The target, a CBM2 domain-containing protein from Micromonospora: MLTASYRLQSADADSIQAELVVRNGTGGPIEWQLDLAFSAEVTGLRASSGPGVSVSIKGGGRYLLSGSKPLAAGVTQTVQLRVSRTGGGDYPLGCVLNGSPCGTG

The starting design, an 87-residue minibinder: SKSLNKEGGVPFENFSKDDLENIKSFIDDHVKDGKKLGLSAREIFDILLEKQEKYYPDFSKEQRIEFMFMGMIVLREHGLPFAFNFQ

Predicted starting complex, target first:
Amino acid sequence: MLTASYRLQSADADSIQAELVVRNGTGGPIEWQLDLAFSAEVTGLRASSGPGVSVSIKGGGRYLLSGSKPLAAGVTQTVQLRVSRTGGGDYPLGCVLNGSPCGTG
Amino acid sequence: SKSLNKEGGVPFENFSKDDLENIKSFIDDHVKDGKKLGLSAREIFDILLEKQEKYYPDFSKEQRIEFMFMGMIVLREHGLPFAFNFQ
């Protein structure tokens, strides 16, 4: 099963640092895209990961994250997130990975 | 338009305002029914996806994702947060 989890590292009034952990529990390599929804008070998101990750801004606190290359079977990719904001909660409101809800693995 | 799509703080650019109201009511009714049956947030969410395919088979990929976000938001409003692992 392809899964993702969001781990809060730290949070200030205007910023969040978090890890997004994407695990490929399937039997083969997989390209992944993750649609991440924060409140509209989130004003920016930057992402970095050793294997590579890209961010597409969708507006209103939504971001589409993509791994730069297929994730090998059984491998985990950790993505460092830095979120800028003027309010809202420390956690996303929603998360969809390759068309399915993120989470339970 | 941006501020008009603030249902739970998530923009819903692929639906009109009227369609969003209809979809929110649709989801809310099914979440209420699932709560009465004692279903978990995941069980209710899976039912929402099944109902979406039955009643809105023509949703685009983007509309289906926005439907999923609305489901997650409405579940949270009912005290049944459906979220991936938070630590």
């Amino acid at each position: 099963m392809l899964t993702a989890s969001y781990r809060l590292q730290s949070a200030d009034a205007d910023s969040i640092q978090a890890e997004l952990v994407v695990r490929n529990g399937t039997g083969g390599p997989i390209e992944w895209q993750l649609d991440l929804a924060f409140s509209a008070e989130v004003t920016g998101l930057r992402a970095s990961s050793g294997p590579g990750v890209s961010v597409s801004i969708k507006g209103g606190g939504r971001y589409l994250l993509s791994g730069s290359k297929p994730l090998a079977a059984g491998v985990t990719q950790t993505v460092q997130l830095r979120v800028s904001r003027t309010g809202g909660g420390d956690y996303p409101l929603g998360c969809v990975l390759n068309g399915s809800p993120c989470g339970t693995g | 338009s941006k501020s008009l799509n603030k249902e739970g703080g998530v923009p819903f650019e692929n639906f009109s305002k009227d369609d969003l109201e209809n979809i929110k009511s649709f989801i809310d009714d099914h979440v209420k029914d699932g709560k009465k049956l004692g279903l978990s947030a995941r069980e209710i969410f899976d039912i929402l996806l099944e109902k979406q395919e039955k009643y809105y088979p023509d949703f685009s990929k983007e509309q289906r994702i926005e439907f999923m976000f609305m489901g997650m938001i409405v579940l949270r409003e009912h005290g049944l947060p459906f979220a991936f692992n938070f630590q």

The site combined target strands carrying D35, A37, R62 and L93 to V96 with neighbouring loops, including the one around P101. The binder laid its third helix across this surface, with F69 in the middle and E66 forming a salt bridge to target R62, while its second helix and loops lined the edges. Every structure and every effect on binding described here was computed, not measured. Each round was compared with the parent, the best design up to that point.

## Round 1: P11A, R42W, F45Y

The binder took P11A in a loop and R42W and F45Y in helix 2, and ranked far lower. In the parent, P11 lay against target G60 and R62, R42 grazed target T104, and F45 rested on target P101. The variant could not be placed reliably on the target, so no new contacts explained the loss.

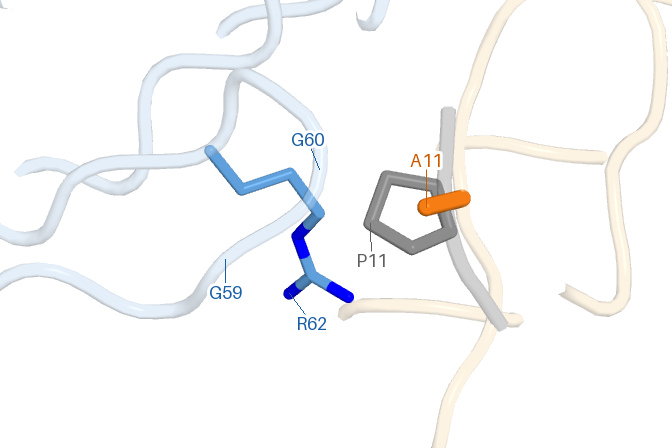
Binder P11A beside target G59, G60 and R62, with the old side chain gray, the new one orange and target residues blue. The close-ups each come from a single predicted structure, whose polar contacts are dashed; some don't hold up in repeat predictions, and the text doesn't count them.

## Round 2: F45V, M68L

With F45V in helix 2 and M68L in helix 3, computed binding went down. Binder V45 still met target P101, while L68 kept target V96 and exchanged G99 for P101. Binder R76 also lost its hydrogen bond to the backbone of target P92, suggesting that these apolar replacements shifted the helix.

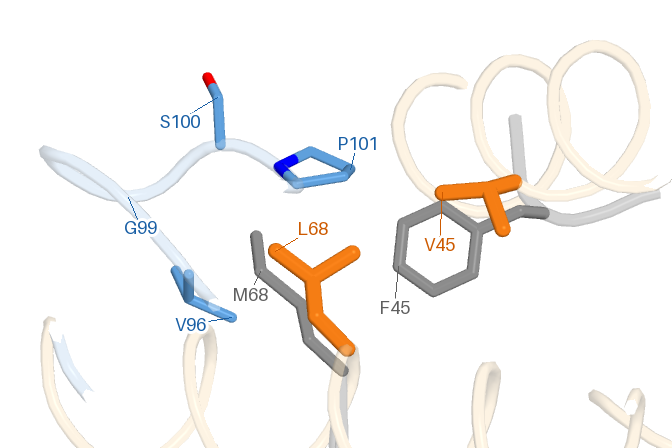
Binder M68L and F45V with target V96, G99, S100 and P101.

## Round 3: V10L, M72R

Pairing V10L in a loop with M72R in helix 3 gave what was expected to be a much weaker binder. V10 had touched target A37 and R62, and M72 had covered target G94 and P101. No dependable complex emerged. Burying a charge on that apolar patch would plausibly be costly, although M72R was not tested alone.

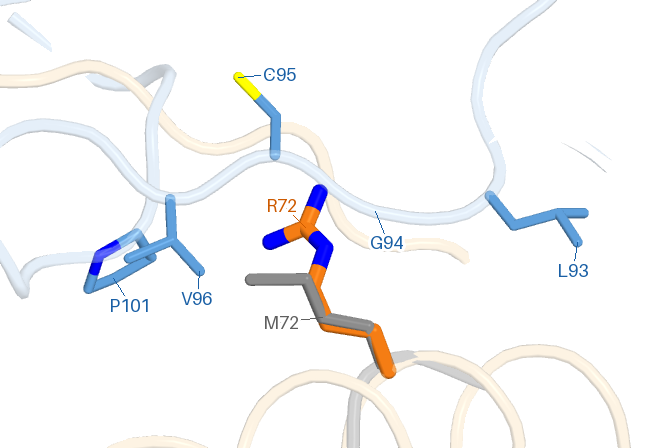
Binder M72R, overlaid on the parent's pose, near target G94, C95 and P101.

## Round 4: G8S, I65M

Next came G8S in a loop and I65M in helix 3, and computed binding fell steeply. Binder G8 had only brushed target L93, whereas I65 had leaned on target D35. The variant's placement was uncertain, leaving open whether the loss of glycine's flexibility or of isoleucine's shape mattered.

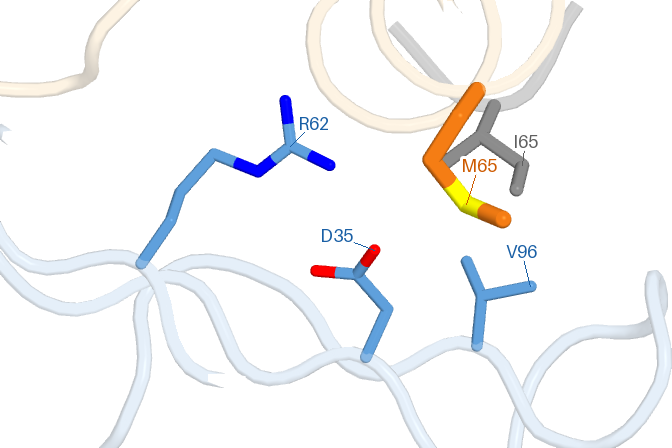
Binder I65M with target D35, R62 and V96.

## Round 5: F45M, F86K

The variant carrying F45M in helix 2 and F86K in the terminal loop ranked higher and became the parent. Binder M45 retained target P101, and K86 retained target Y91. Binder L49 now reached P101 too, while F84 lost target C102. Flexible methionine may have let helix 2 settle around the proline, or lysine may have suited an exposed edge.

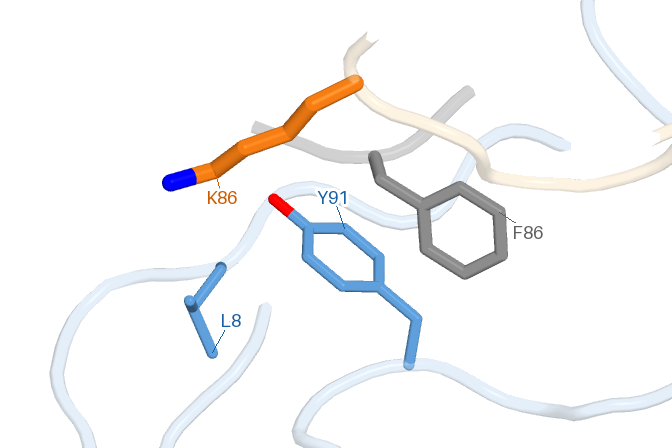
Binder F86K near target L8 and Y91, with the old binder overlaid on the new pose.

## Round 6: V10I, E62R, I65L

The loop substitution V10I, together with E62R and I65L in helix 3, ranked far below the new parent. Binder E62 had formed salt bridges with target K58 and R62, so reversing its charge probably introduced repulsion. Binder V10 had skimmed target G60 and R62, and I65 had contacted target D35 and V96. Without a credible new complex, the cause remained unresolved.

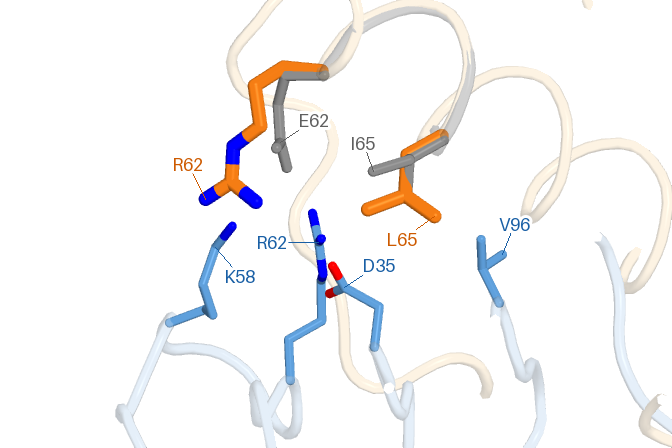
Binder I65L and E62R, overlaid on the parent's pose, with target D35, K58, R62 and V96.

## Round 7: E66S, M72L, F82T

After E66S and M72L in helix 3 and F82T in the terminal loop, computed binding dropped sharply. Binder E66 had paired with target R62, M72 had covered target G94, C95 and P101, and F82 had also met that proline. Serine could not supply the salt bridge, and the shorter side chains may have left gaps, but no reliable structure showed this.

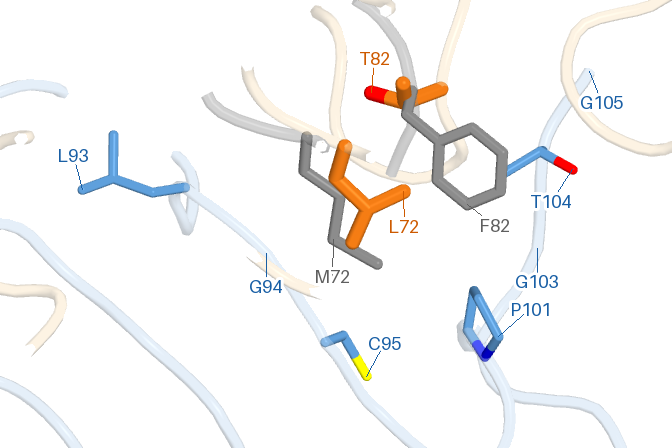
Binder M72L and F82T near target G94, C95, P101 and G103.

## Round 8: F69I, R76H

Two helix 3 substitutions, F69I and R76H, were expected to make a far weaker binder. Binder F69 had spanned target D35, A37, R62 and G94 to V96, while R76 had hydrogen-bonded to the backbone of target P92 and L93. The variant found no convincing position, perhaps because isoleucine lacked the ring's breadth and histidine lacked arginine's reach.

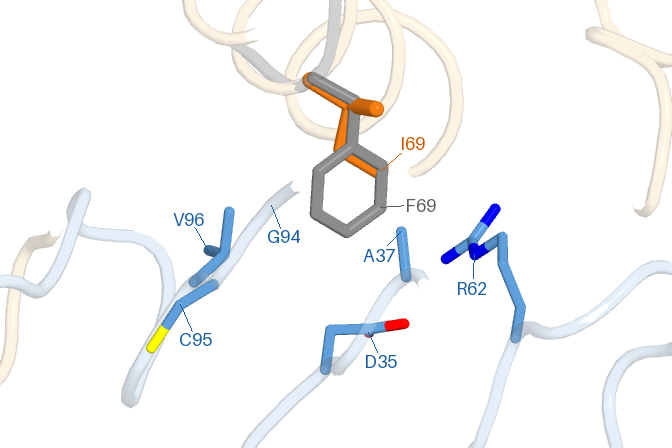
Binder F69I, overlaid on the parent's pose, with target D35, A37, R62 and G94 to V96.

## Round 9: I65T, M68I, A83L

With I65T and M68I in helix 3 and A83L in the terminal loop, computed binding rose sharply, and all three were carried forward. Binder T65 kept target D35 and V96, and I68 kept target V96 and P101 while trading G99 for S100. Where binder A83 had made only glancing contacts, L83 formed a backbone-to-backbone hydrogen bond with target T104.

Binder K61 and R64 gained hydrogen bonds to target Q33 and the G99 backbone, respectively, and binder V10 reached target L93. Binder E62 lost its salt bridge to target K58, and F84 left target A4 and S5. The new hydrogen bonds may have outweighed these losses, though no single substitution could be credited.

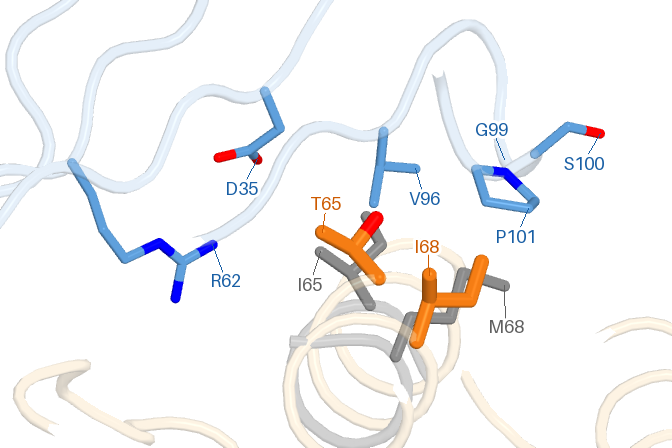
Binder M68I and I65T with target D35, V96, S100 and P101.

## Round 10: E13I, F82E

The loop substitutions E13I and F82E ranked lower than this parent. Binder position 13 stayed peripheral, brushing target R62 instead of K58. Binder F82 had lain across target P101, G103 and T104, but glutamate held no lasting contact, probably because it could not replace a broad apolar face. Binder R42 lost its hydrogen bond to target G103, and a new one between binder K86 and target Y6 did not compensate.

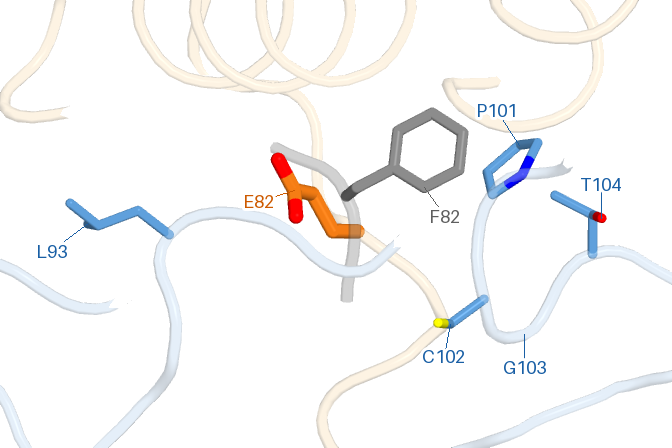
Binder F82E beside target L93 and P101 to T104.

## Round 11: V10A, R42Q

Introducing V10A in a loop and R42Q in helix 2 sent computed binding far down. Binder V10 had fitted against target A37 and L93, whereas alanine merely grazed target G59 and G60. Binder Q42 lost arginine's hydrogen bond to the target G103 backbone, and L83 lost its bond to target T104. The shorter side chains appeared to loosen both edges of the interface.

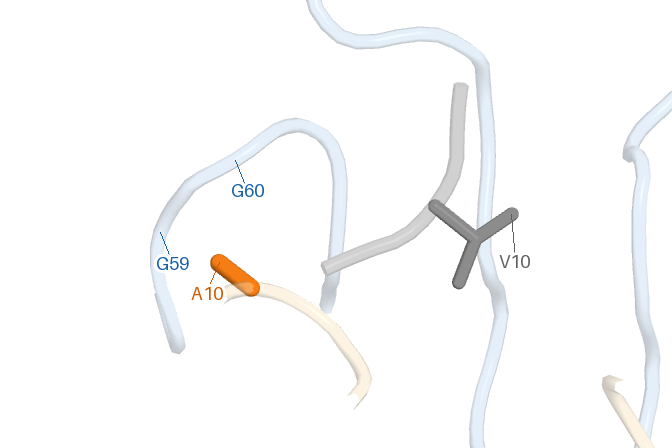
Binder V10A near target G59 and G60, with the old binder overlaid on the new pose.

## Round 12: A41I, R76V

A design with A41I in helix 2 and R76V in helix 3 ranked much lower. Binder A41 had sat against target G105, and R76 had both contacted target L93 and hydrogen-bonded to its backbone. Valine's side chain could not donate that bond, and isoleucine may have been crowded, but the modelled complex was too uncertain to tell.

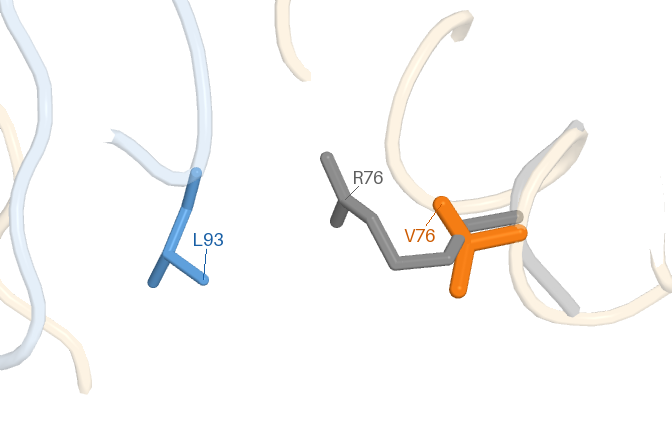
Binder R76V, overlaid on the parent's pose, beside target L93.

## Round 13: E66W, L83Y

E66W in helix 3 and L83Y in the terminal loop were expected to weaken binding. Binder W66 lay against target R62 but gave up the salt bridge. Binder Y83 preserved the bond to target T104, which used only backbone atoms. Binder V10 lost target A37 and L93, and P11 lost target G60, so the bulky tryptophan may have displaced their loop.

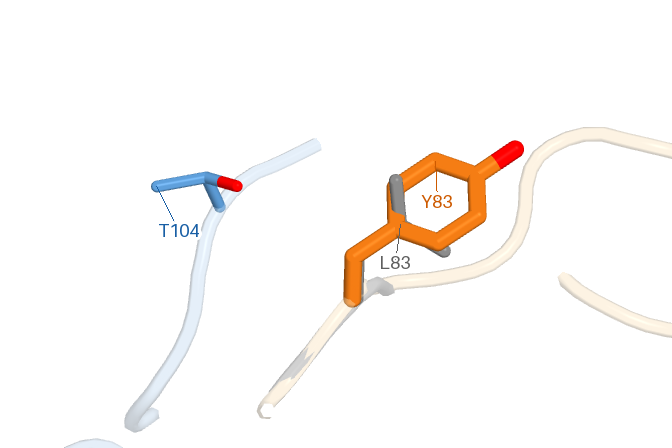
Binder L83Y beside target T104.

## Round 14: F69Q, R76Y

Helix 3 received F69Q and R76Y, and the design ranked far lower. Binder Q69 hydrogen-bonded to target D35 and still touched G94 and V96, but lost the ring's contacts with target A37, R62 and C95. Binder Y76 scarcely reached target L93 and lacked arginine's bond to its backbone. New polar contacts, including a salt bridge from binder E13 to target K58, apparently could not replace what was lost.

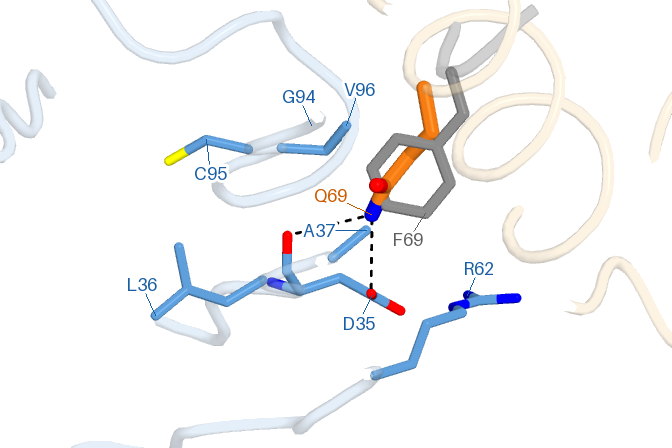
Binder F69Q with target D35 to A37, R62 and G94 to V96.

## Round 15: E7I, P11V

With the loop substitutions E7I and P11V, computed binding went up, and this variant became the parent. Binder position 7 had no persistent target contact before or after. Binder V11 kept target G60 and the hydrogen bond from its own backbone to target R62, while packing against that arginine passed from binder position 11 to E66. Removing proline may have relaxed the loop, but the contacts did not clearly explain the gain.

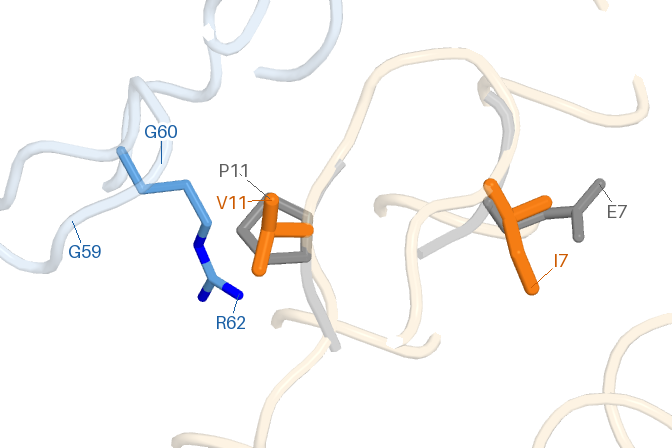
Binder P11V and E7I with target G59, G60 and R62.

## Round 16: H30K, K61S, F84S

Combining H30K in helix 1, K61S in helix 3 and F84S in the terminal loop lowered the ranking, so the parent stood. Binder position 30 remained off the interface, and S61 lost the hydrogen bond to target Q33. Binder F84 had covered target P92 to C95 and C102 and shared a backbone hydrogen bond with target Y6, whereas serine made no stable contact. Either loss could have contributed.

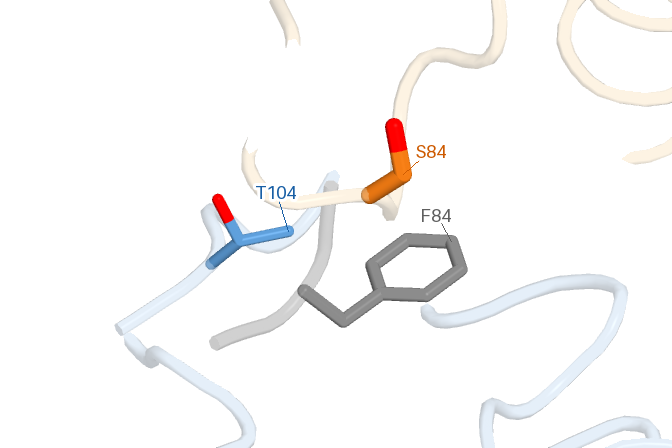
Binder F84S near target T104, with the old binder overlaid on the new pose.

## The resulting design

The best design came from round 15, carried E7I, P11V, F45M, I65T, M68I, A83L and F86K, and ranked far above the start: SKSLNKIGGVVFENFSKDDLENIKSFIDDHVKDGKKLGLSAREIMDILLEKQEKYYPDFSKEQRTEFIFMGMIVLREHGLPFLFNKQ

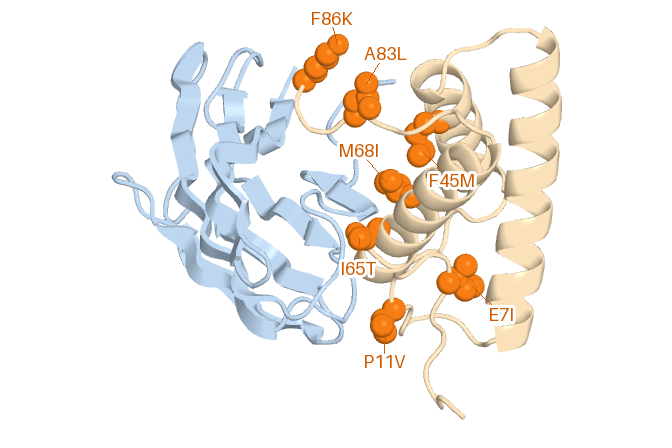
The whole complex, with the target pale blue, the binder pale orange and side chains that differ from the start as orange spheres.

Because substitutions always came in groups, preferences at single positions remained inferences. The predictions favored an apolar binder core: aromatic F69 across the target strands, with M45, L49, I68, M72 and F82 around target P101, and F84 over target P92 to C95. The better designs had valine at binder position 10 and a beta-branched residue at 65.

Around this core they favored polar anchors, with binder E66 opposite target R62, K61 reaching target Q33, and R64 and R76 bonding to the target backbone. The binder's own backbone at 83 and 84 paired with target T104 and Y6.

The predictions disfavored designs that put charge at binder positions 72 or 82, removed the rings at 69, 82 or 84, replaced R76, or gave up the acidic side chains facing target R62.